The target is a terminase small subunit, a component of the machinery that packages viral DNA.

Target sequence: MALISQAEWARKHGFSRQYANQLIKEGTLKAVEGKVDEEQADMALAAIRDLSKTEKRSSQESTELSTLLLKTRIKNEMERGKLLEARAKVEIGELIAVDEVKQAAFNKARIVRDNLLNIPDRVANLLASVDDASKIHELLSQEIRNSLEGLSRDES

The starting design is a helical minibinder of 67 residues: SMSETEEFAEEIADALIKAIKLSGLDKEDAEDVFGSLSKQIAEGFDDEELFDYMYDKFEKAVEEEEQ

Predicted complex (target, then binder):
């Protein structure tokens, strides 16, 4: 049971008189006439130090581990997102649509070509009986339109 | 490919030239009719290169007849 001044107690533990006053203000230390019980003050300081070290160390380790797990989870979700996007592009069928559309268009173009190549034979007698450029254009344009009909139907 | 498009154009142009020759049109009317029909075909295939190749074939055919 030794009473010691606030200033001497602060000097003993290597901290400011203002810090000691703050501890008194908080109710952590009891001061009587500007003095503190050295034993009670030393026990209170030891308790503060233990709580501070334990809480800081435990909180820091938990935060660092949680941050690492969160970063890893974000990285994994980002890689899954990239994989899903690549798969969606393949499933939207750039490969399928290109191959099937090309094959269908190629078959139609062949049919249309053959029809166009047959126009002279189909209309030879009719063309020989018509000598008006406007009528000849109309006749040939209609034959071409009929030949191209296969292409237009599938696009509608 | 350009080779396939050019062959396609030549075959069609030759067919149209034969049909136009059967009609007996003069050169000016034949050119107007060929140009209009070639454009119609190129639009049907959605291929502007097809028109260019067909028209080139027609110009060569006209030059050959003038010689």
């Amino acid at each position: 049971m030794a009473l010691i001044s606030q200033a001497e107690w602060a000097r003993k533990h290597g901290f400011s008189r203002q810090y000691a006053n703050q501890l008194i203000k908080e109710g952590t230390l009891k001061a009587v006439e500007g003095k503190v019980d050295e034993e009670q003050a030393d026990m209170a300081l030891a308790a503060i130090r233990d709580l501070s070290k334990t809480e800081k160390r435990s909180s820091q380790e938990s935060t660092e581990l949680s941050t690492l797990l969160l970063k890893t989870r974000i990285k994994n979700e980002m890689e899954r997102g990239k994989l899903l996007e690549a798969r969606a592009k393949v499933e939207i069928g750039e490969l399928i649509a290109v191959d099937e559309v090309k094959q269908a268009a190629f078959n139609k173009a062949r049919i249309v070509r053959d029809n166009l190549l047959n126009i002279p034979d189909r209309v030879a007698n009719l063309l020989a009986s018509v000598d008006d450029a406007s009528k000849i254009h109309e006749l040939l344009s209609q034959e071409i339109r009929n030949s191209l009909e296969g292409l237009s139907r599938d696009e509608s | 490919s350009m080779s396939e498009t050019e062959e396609f154009a030549e075959e069609i142009a030759d067919a149209l030239i034969k049909a136009i020759k059967l009609s007996g049109l003069d050169k000016e009317d034949a050119e107007d009719v060929f140009g209009s029909l070639s454009k119609q075909i190129a639009e049907g295939f959605d291929d502007e290169e097809l028109f260019d190749y067909m028209y080139d074939k027609f110009e060569k055919a006209v030059e050959e007849e003038e010689q």

The site lies along two target helices and the loop between them, roughly from A109 to L151. It offers nonpolar side chains such as L116, P120, I136 and I144 alongside the polar R113, H137 and S141. The binder covers it with its first two helices and their connecting loop. Every residue named here with a number above 100 belongs to the target, and all others belong to the binder.

The structures and outcomes are all computed predictions, with no affinity measurements behind them. Each design is made from, and compared with, the best one so far, called the baseline.

## Design 1

In A19->V/V33->L/Q40->K/G44->A, the original A19 rests on target P120 and L140, and V33 on H137. Q40 hydrogen-bonds to S141, while G44 grazes L148 and L151. Under these swaps, the interface is predicted to become much weaker. No reliable bound arrangement emerges, so crowding by the larger side chains is only a possible cause.

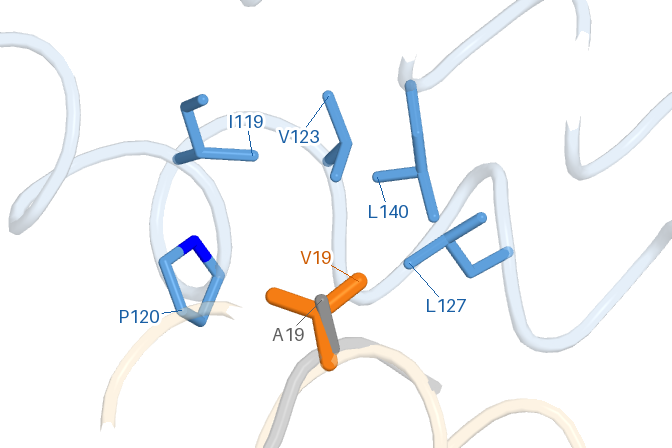
A19->V overlaid on the baseline pose, with the old side chain gray, the new one orange, and target residues including P120 and L140 blue. Here and below, any dashes link polar atoms that lie close in one sampled model; the text goes by what most predictions agree on, which may be fewer bonds.

## Design 2

F8->W/E11->Y/I12->L/L25->R alters the first helix and the loop. Binder F8 and E11 meet target R113, the latter through a salt bridge, while I12 touches L116 and L25 touches A133 and I136. Engineered into the baseline, the swaps sharply loosen predicted binding. The binder cannot be placed with confidence, perhaps partly because arginine brings charge to a nonpolar patch.

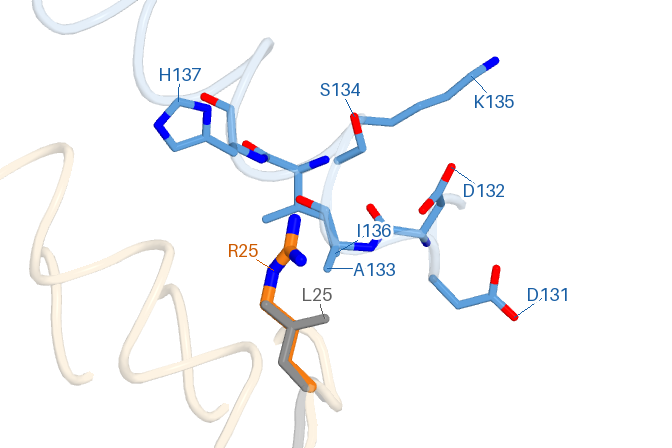
L25->R on the baseline pose, near target A133 and I136.

## Design 3

F8->H/D29->I/Q40->G/F45->V replaces the binder's contacts with target R113, A133 and S141, along with the F45 ring that spans A109, V112, L148 and L151. The combination is modelled as highly unfavorable. Its geometry is uncertain, but glycine and valine would both remove packing surface from the second helix.

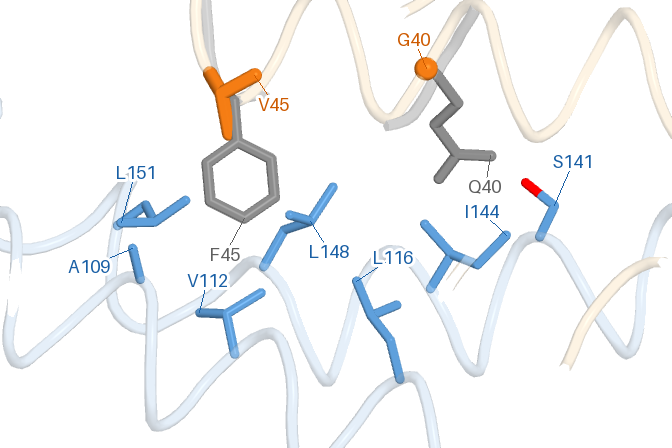
F45->V/Q40->G on the baseline pose, with target V112, S141 and L148.

## Design 4

L37->F/F45->D changes two nonpolar residues of the second helix. L37 lies against target H137, L140, S141 and I144, and F45 covers the patch around V112 and L148. The predicted binding call is a large loss, with no dependable pose. Burying aspartate would be costly and phenylalanine may not fit at 37, but the two effects are not separated.

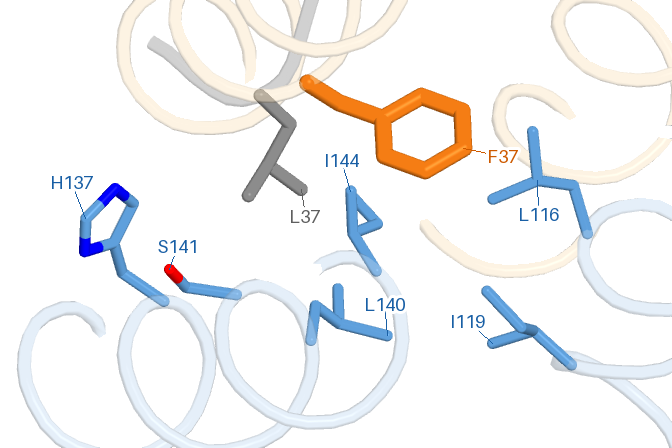
L37->F on the baseline pose, among target H137, L140, S141 and I144.

## Design 5

E11->R/L37->F/Q40->E/F45->Y involves the salt bridge to target R113 and the second helix's contacts from H137 to L151. The variant's affinity is estimated to be far lower than that of the baseline. Its contacts cannot be assigned, although repulsion between binder R11 and target R113 is one plausible contribution.

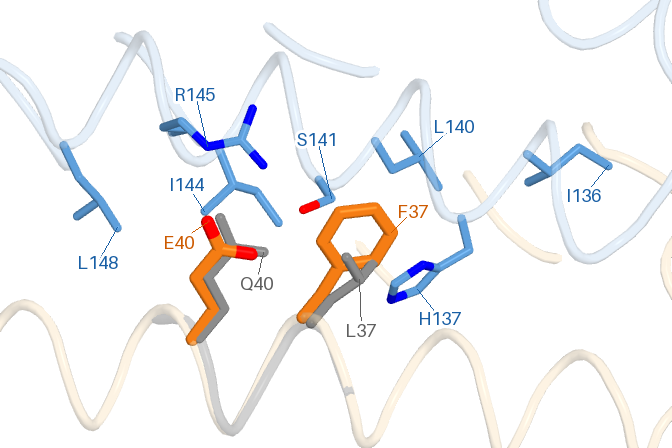
L37->F/Q40->E on the baseline pose, facing target H137, S141 and I144.

## Design 6

Q40->E/I41->L changes neighbours that both touch target I144, with Q40 also hydrogen-bonding to the side chain and backbone of S141. Should the binder carry both swaps, its affinity is expected to fall steeply. No convincing complex forms. Glutamate lacks glutamine's hydrogen-bond donor and would put charge beside I144, though leucine's different branching may also matter.

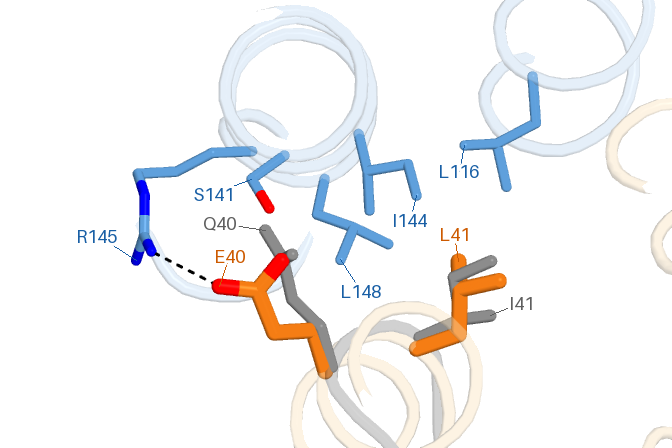
Q40->E/I41->L beside target L116, S141 and I144.

## Design 7

E11->W/Q40->W puts tryptophan in place of the binder's polar partners for target R113 and S141. With this pair, the modelled interface becomes far weaker. The pose is unresolved; the large rings may fit poorly where slimmer, flexible side chains sit in the baseline.

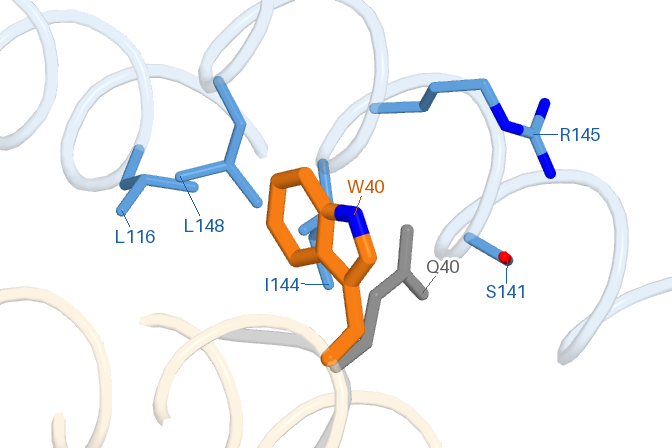
Q40->W on the baseline pose, near target S141, I144 and R145.

## Design 8

In L22->Y/V33->E/S36->G/F45->Y, the outgoing L22 touches target A124, V33 and S36 meet H137, and F45 covers the patch around V112. Built into the baseline, these swaps are predicted to loosen binding greatly. No trustworthy pose remains. Glycine could destabilize the second helix, and the added charge at 33 or hydroxyl at 45 could be hard to bury.

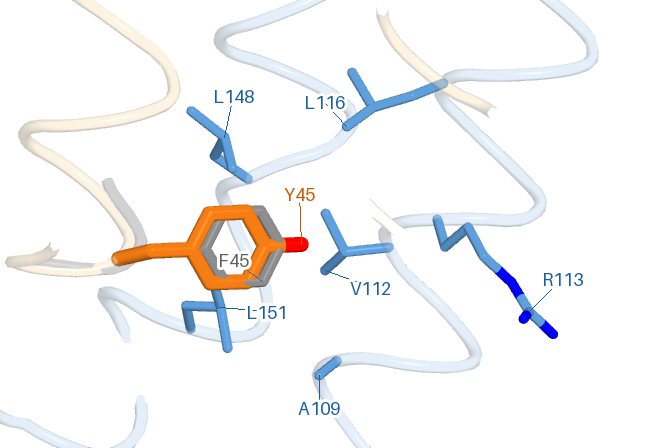
F45->Y on the baseline pose, with target A109, V112, L148 and L151.

## Design 9

A15->D/L25->A/D29->G/S36->A replaces A15, which faces target L117 and P120, two residues resting on A133, and the serine bonded to H137. The computed effect is strongly unfavorable, and the binder has no clear placement. Trimming three side chains probably costs contact, while aspartate may bring its charge too close to nonpolar surface.

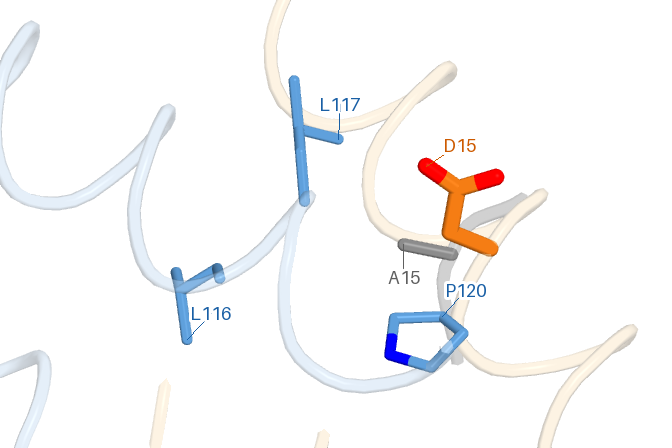
A15->D on the baseline pose, beside target L116, L117 and P120.

## Design 10

E7->K/D26->S/Q40->M/K57->R changes three residues without lasting target contacts, together with Q40, the partner of target S141 and I144. The predicted call is essentially no change, and the starting design remains the baseline.

K7, S26 and R57 also make no lasting contact. M40 gives up the hydrogen bonds but still lies against S141 and I144, while binder I12 gains target L117 and F45 gains L116. This suggests that a long, neutral, flexible side chain can serve at 40 without hydrogen bonding.

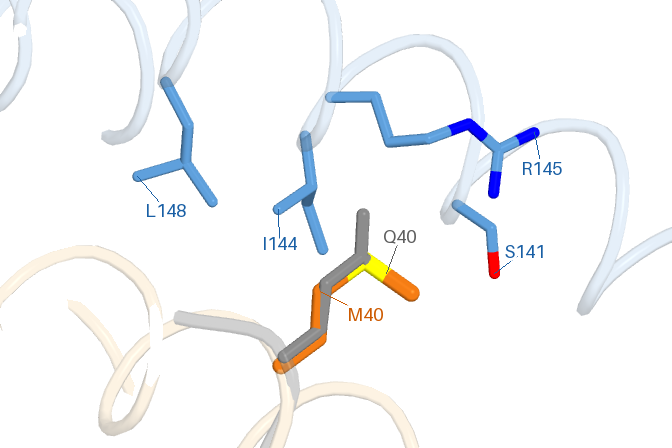
Q40->M with target S141, I144, R145 and L148.

## Design 11

A15->I/A19->G/L37->V/Q40->N alters two alanines that flank target P120 and two residues that share S141 and I144. Estimated affinity is far below that of the baseline, and no firm pose is found. Asparagine may be too short at 40, and all four replacements favor helix less than the residues they displace.

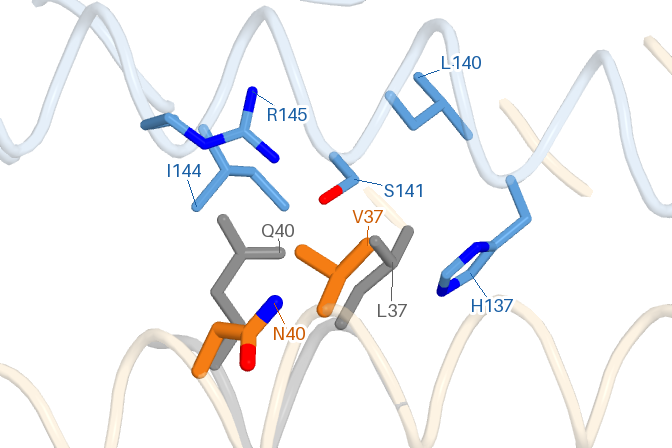
Q40->N/L37->V on the baseline pose, opposite target H137, S141 and I144.

## Design 12

T5->M/A15->K lies wholly in the first helix, where T5 makes no lasting contact and A15 touches target L117 and P120. Should the binder carry this pair, its affinity is predicted to rise greatly. The design becomes the baseline.

K15 keeps both contacts and adds a salt bridge to target D121, while M5 settles against R113. The binder shifts, so that E4 takes over the R113 salt bridge from E11, F8 gains L116 and L117, and F45 leaves V112. Lysine plausibly suits position 15 because its hydrocarbon stem can cross nonpolar surface and deliver its charge to an acid beyond. Either swap, or both, could account for the gain.

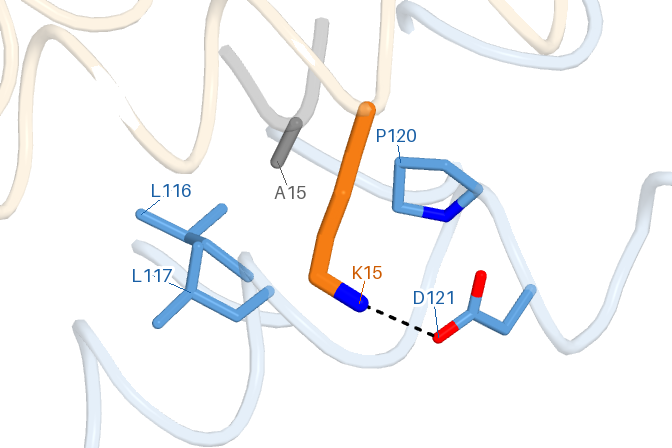
A15->K with target L117, P120 and D121.

## Design 13

E4->D/D46->K shortens the glutamate now paired with target R113 and reverses the charge of a loop residue with no lasting contact. Under these swaps, the predicted interface is neither appreciably stronger nor weaker, and neither swap is kept. D4 loses the salt bridge and only brushes target F106, while K46 finds no regular partner. The bridge therefore seems dispensable in this setting.

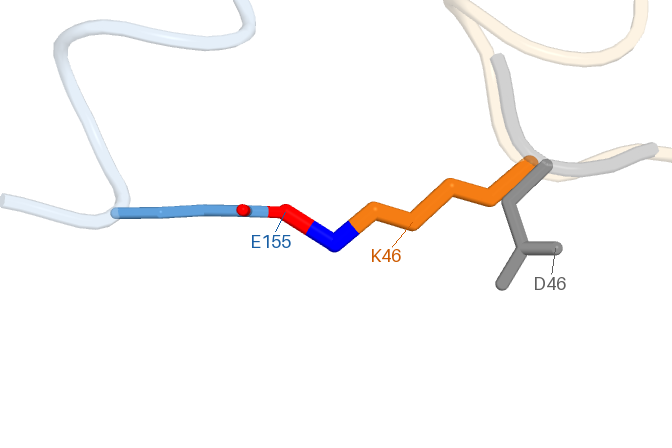
D46->K shown with target E155.

## Design 14

In F8->N/L22->I/L25->M/V33->N, the original F8 covers target R113, L116 and L117. L22 meets A124 and A128, L25 meets A133 and I136, and V33 meets H137. Introduced into the baseline, the set severely loosens modelled binding and leaves the pose undefined. Exchanging two nonpolar contacts for asparagine is a likely contributor.

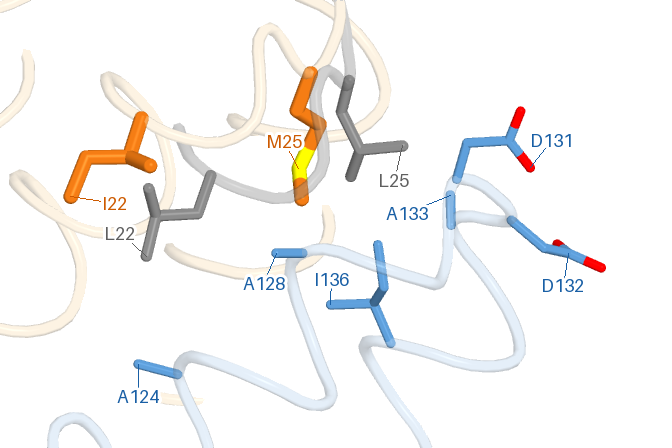
L22->I/L25->M on the baseline pose, near target A124, A128, A133 and I136.

## Design 15

E4->R/I41->L reverses the charge facing target R113 and reshapes a side chain resting on I144. The pair is predicted to be unfavorable, and the baseline stands. In a shifted pose, R4 lies against target F106 instead of R113, and L41 reaches L116 as well as I144. Since design 13 tolerates losing the salt bridge, the cost may come from repulsion by R113 or from altered packing at 41.

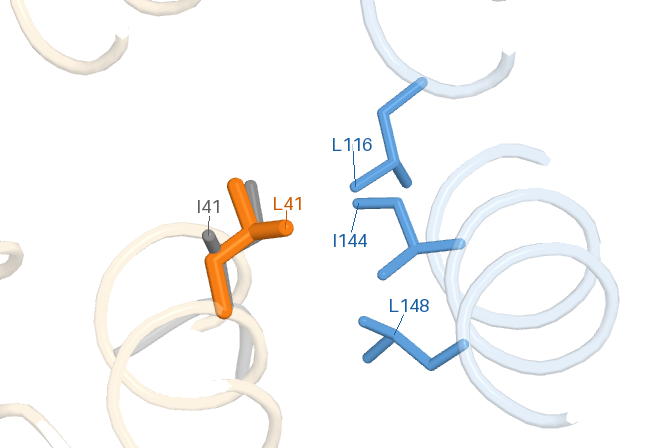
I41->L among target L116, I144 and L148.

## Design 16

L37->R/G44->N replaces the leucine set against target H137, L140, S141 and I144, and the glycine that skims L148 and L151. The computed call is a heavy loss, without a credible bound structure. Arginine would push bulk and charge into a partly nonpolar space, and position 44 may have little room for a side chain.

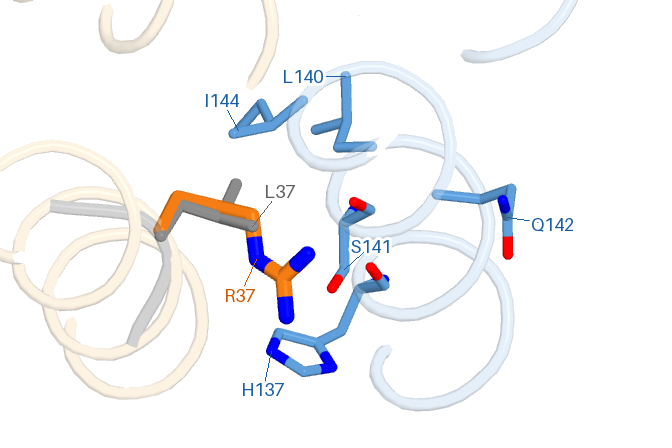
L37->R on the baseline pose, facing target H137, L140 and I144.

## Design 17

K21->R/L37->A/D46->K/K60->E changes that same leucine, with its contacts from target H137 to I144, and three residues that make no lasting contact. This variant's affinity is estimated to be higher than that of the baseline, and all four swaps are carried forward.

A37 only grazes I144, and R21, K46 and E60 have no regular target partners. The pose shifts: binder G24 forms a backbone hydrogen bond with target V130, and I41 gains L116. Packing is lost between K15 and L117, S23 and I136, and S36 and H137. A smaller residue at 37 may let the binder seat itself better, although the three accompanying swaps could also contribute.

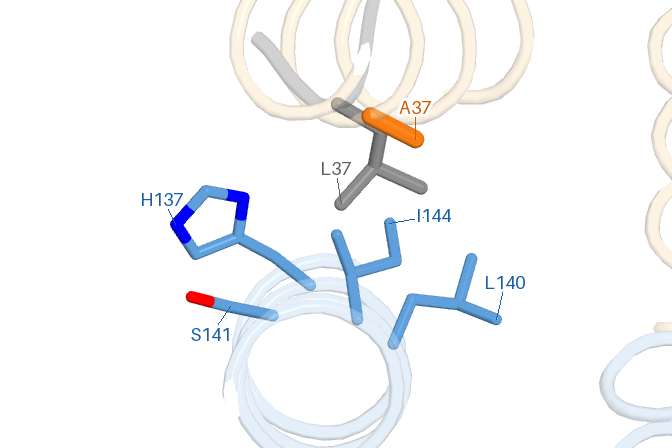
L37->A with target H137, L140, S141 and I144.

## Design 18

E4->D/M5->I/K15->A/G44->A alters two partners of target R113, the lysine that crosses P120 to D121, and the glycine near L148. Should the binder carry these swaps, its expected affinity falls sharply. No secure pose is obtained. Losing the D121 salt bridge would fit the result of design 12, but positions 5 and 15 again change together, here with two others.

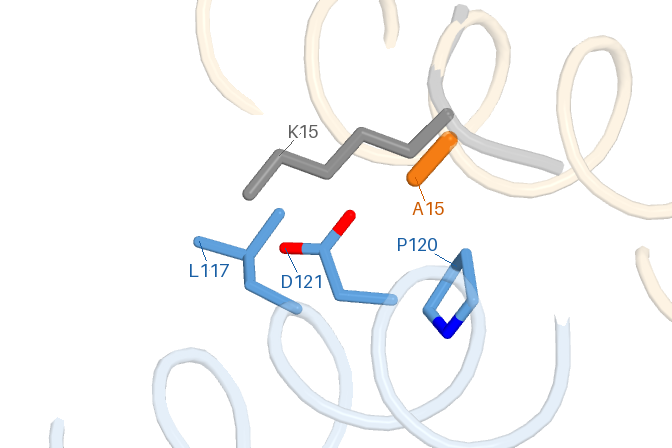
K15->A on the baseline pose, beside target L117, P120 and D121.

## Design 19

F8->E/A19->S/L25->I/F45->V replaces both rings that touch target R113 and L116, the alanine on P120, and the leucine against D131, A133 and I136. Under these swaps, the interface is predicted to become much weaker. The new contacts are uncertain, but removing both aromatic side chains probably strips away much of the nonpolar packing.

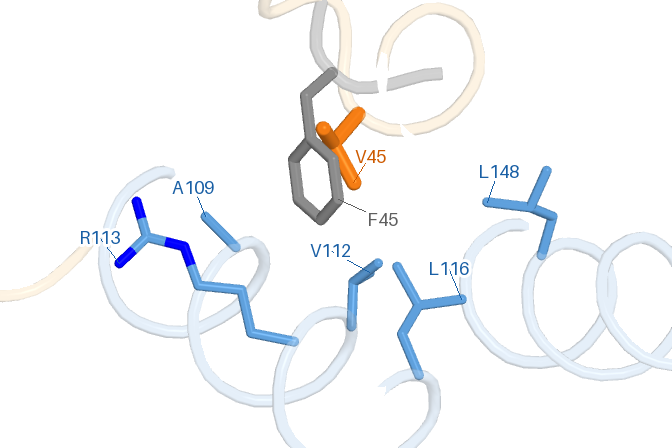
F45->V with target A109, V112, R113, L116 and L148.

## The resulting interface

Design 17 is the best overall and is predicted to bind far better than the start. It carries T5->M/A15->K from design 12 together with K21->R/L37->A/D46->K/K60->E.

Final sequence: SMSEMEEFAEEIADKLIKAIRLSGLDKEDAEDVFGSASKQIAEGFKDEELFDYMYDKFEEAVEEEEQ

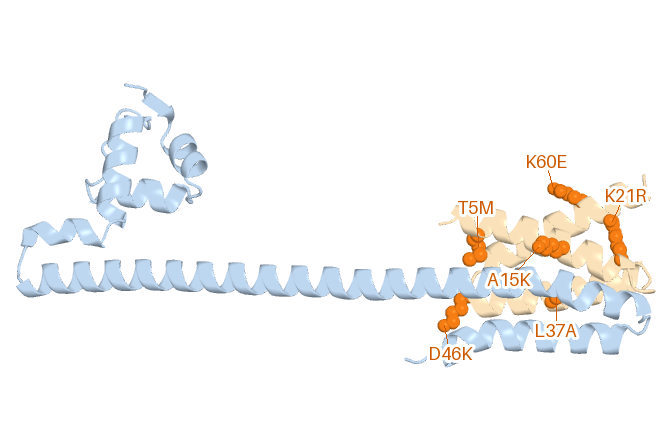
The whole final complex, with the target pale blue, the binder pale orange, and side chains that differ from the start as orange spheres.

Because every design combines swaps, preferences at single positions remain inferences. On the binder's first helix, the predictions favor nonpolar cover for target L116, L117 and P120, supplied by F8, I12, L16 and a small A19. They also favor methionine at 5 against R113 together with lysine at 15 reaching D121, whereas the salt bridge from E4 appears optional. Around the turn, I20, L22 and L25 provide aliphatic packing, and the G24 backbone bonds to target V130.

On the second helix, the favored arrangement has S36 bonded to target H137, alanine at 37, and a long neutral residue at 40, either glutamine or methionine, against S141 and I144. I41 and the F45 ring cover the nonpolar surface around L116, I144 and L148.

The predictions disfavor combinations that replace either phenylalanine at 8 or 45, enlarge positions 37 or 44, or give position 40 a charged, short or very bulky side chain. In general, they favor keeping charge off the nonpolar patches and placing it where a long side chain can reach an opposite charge on the target.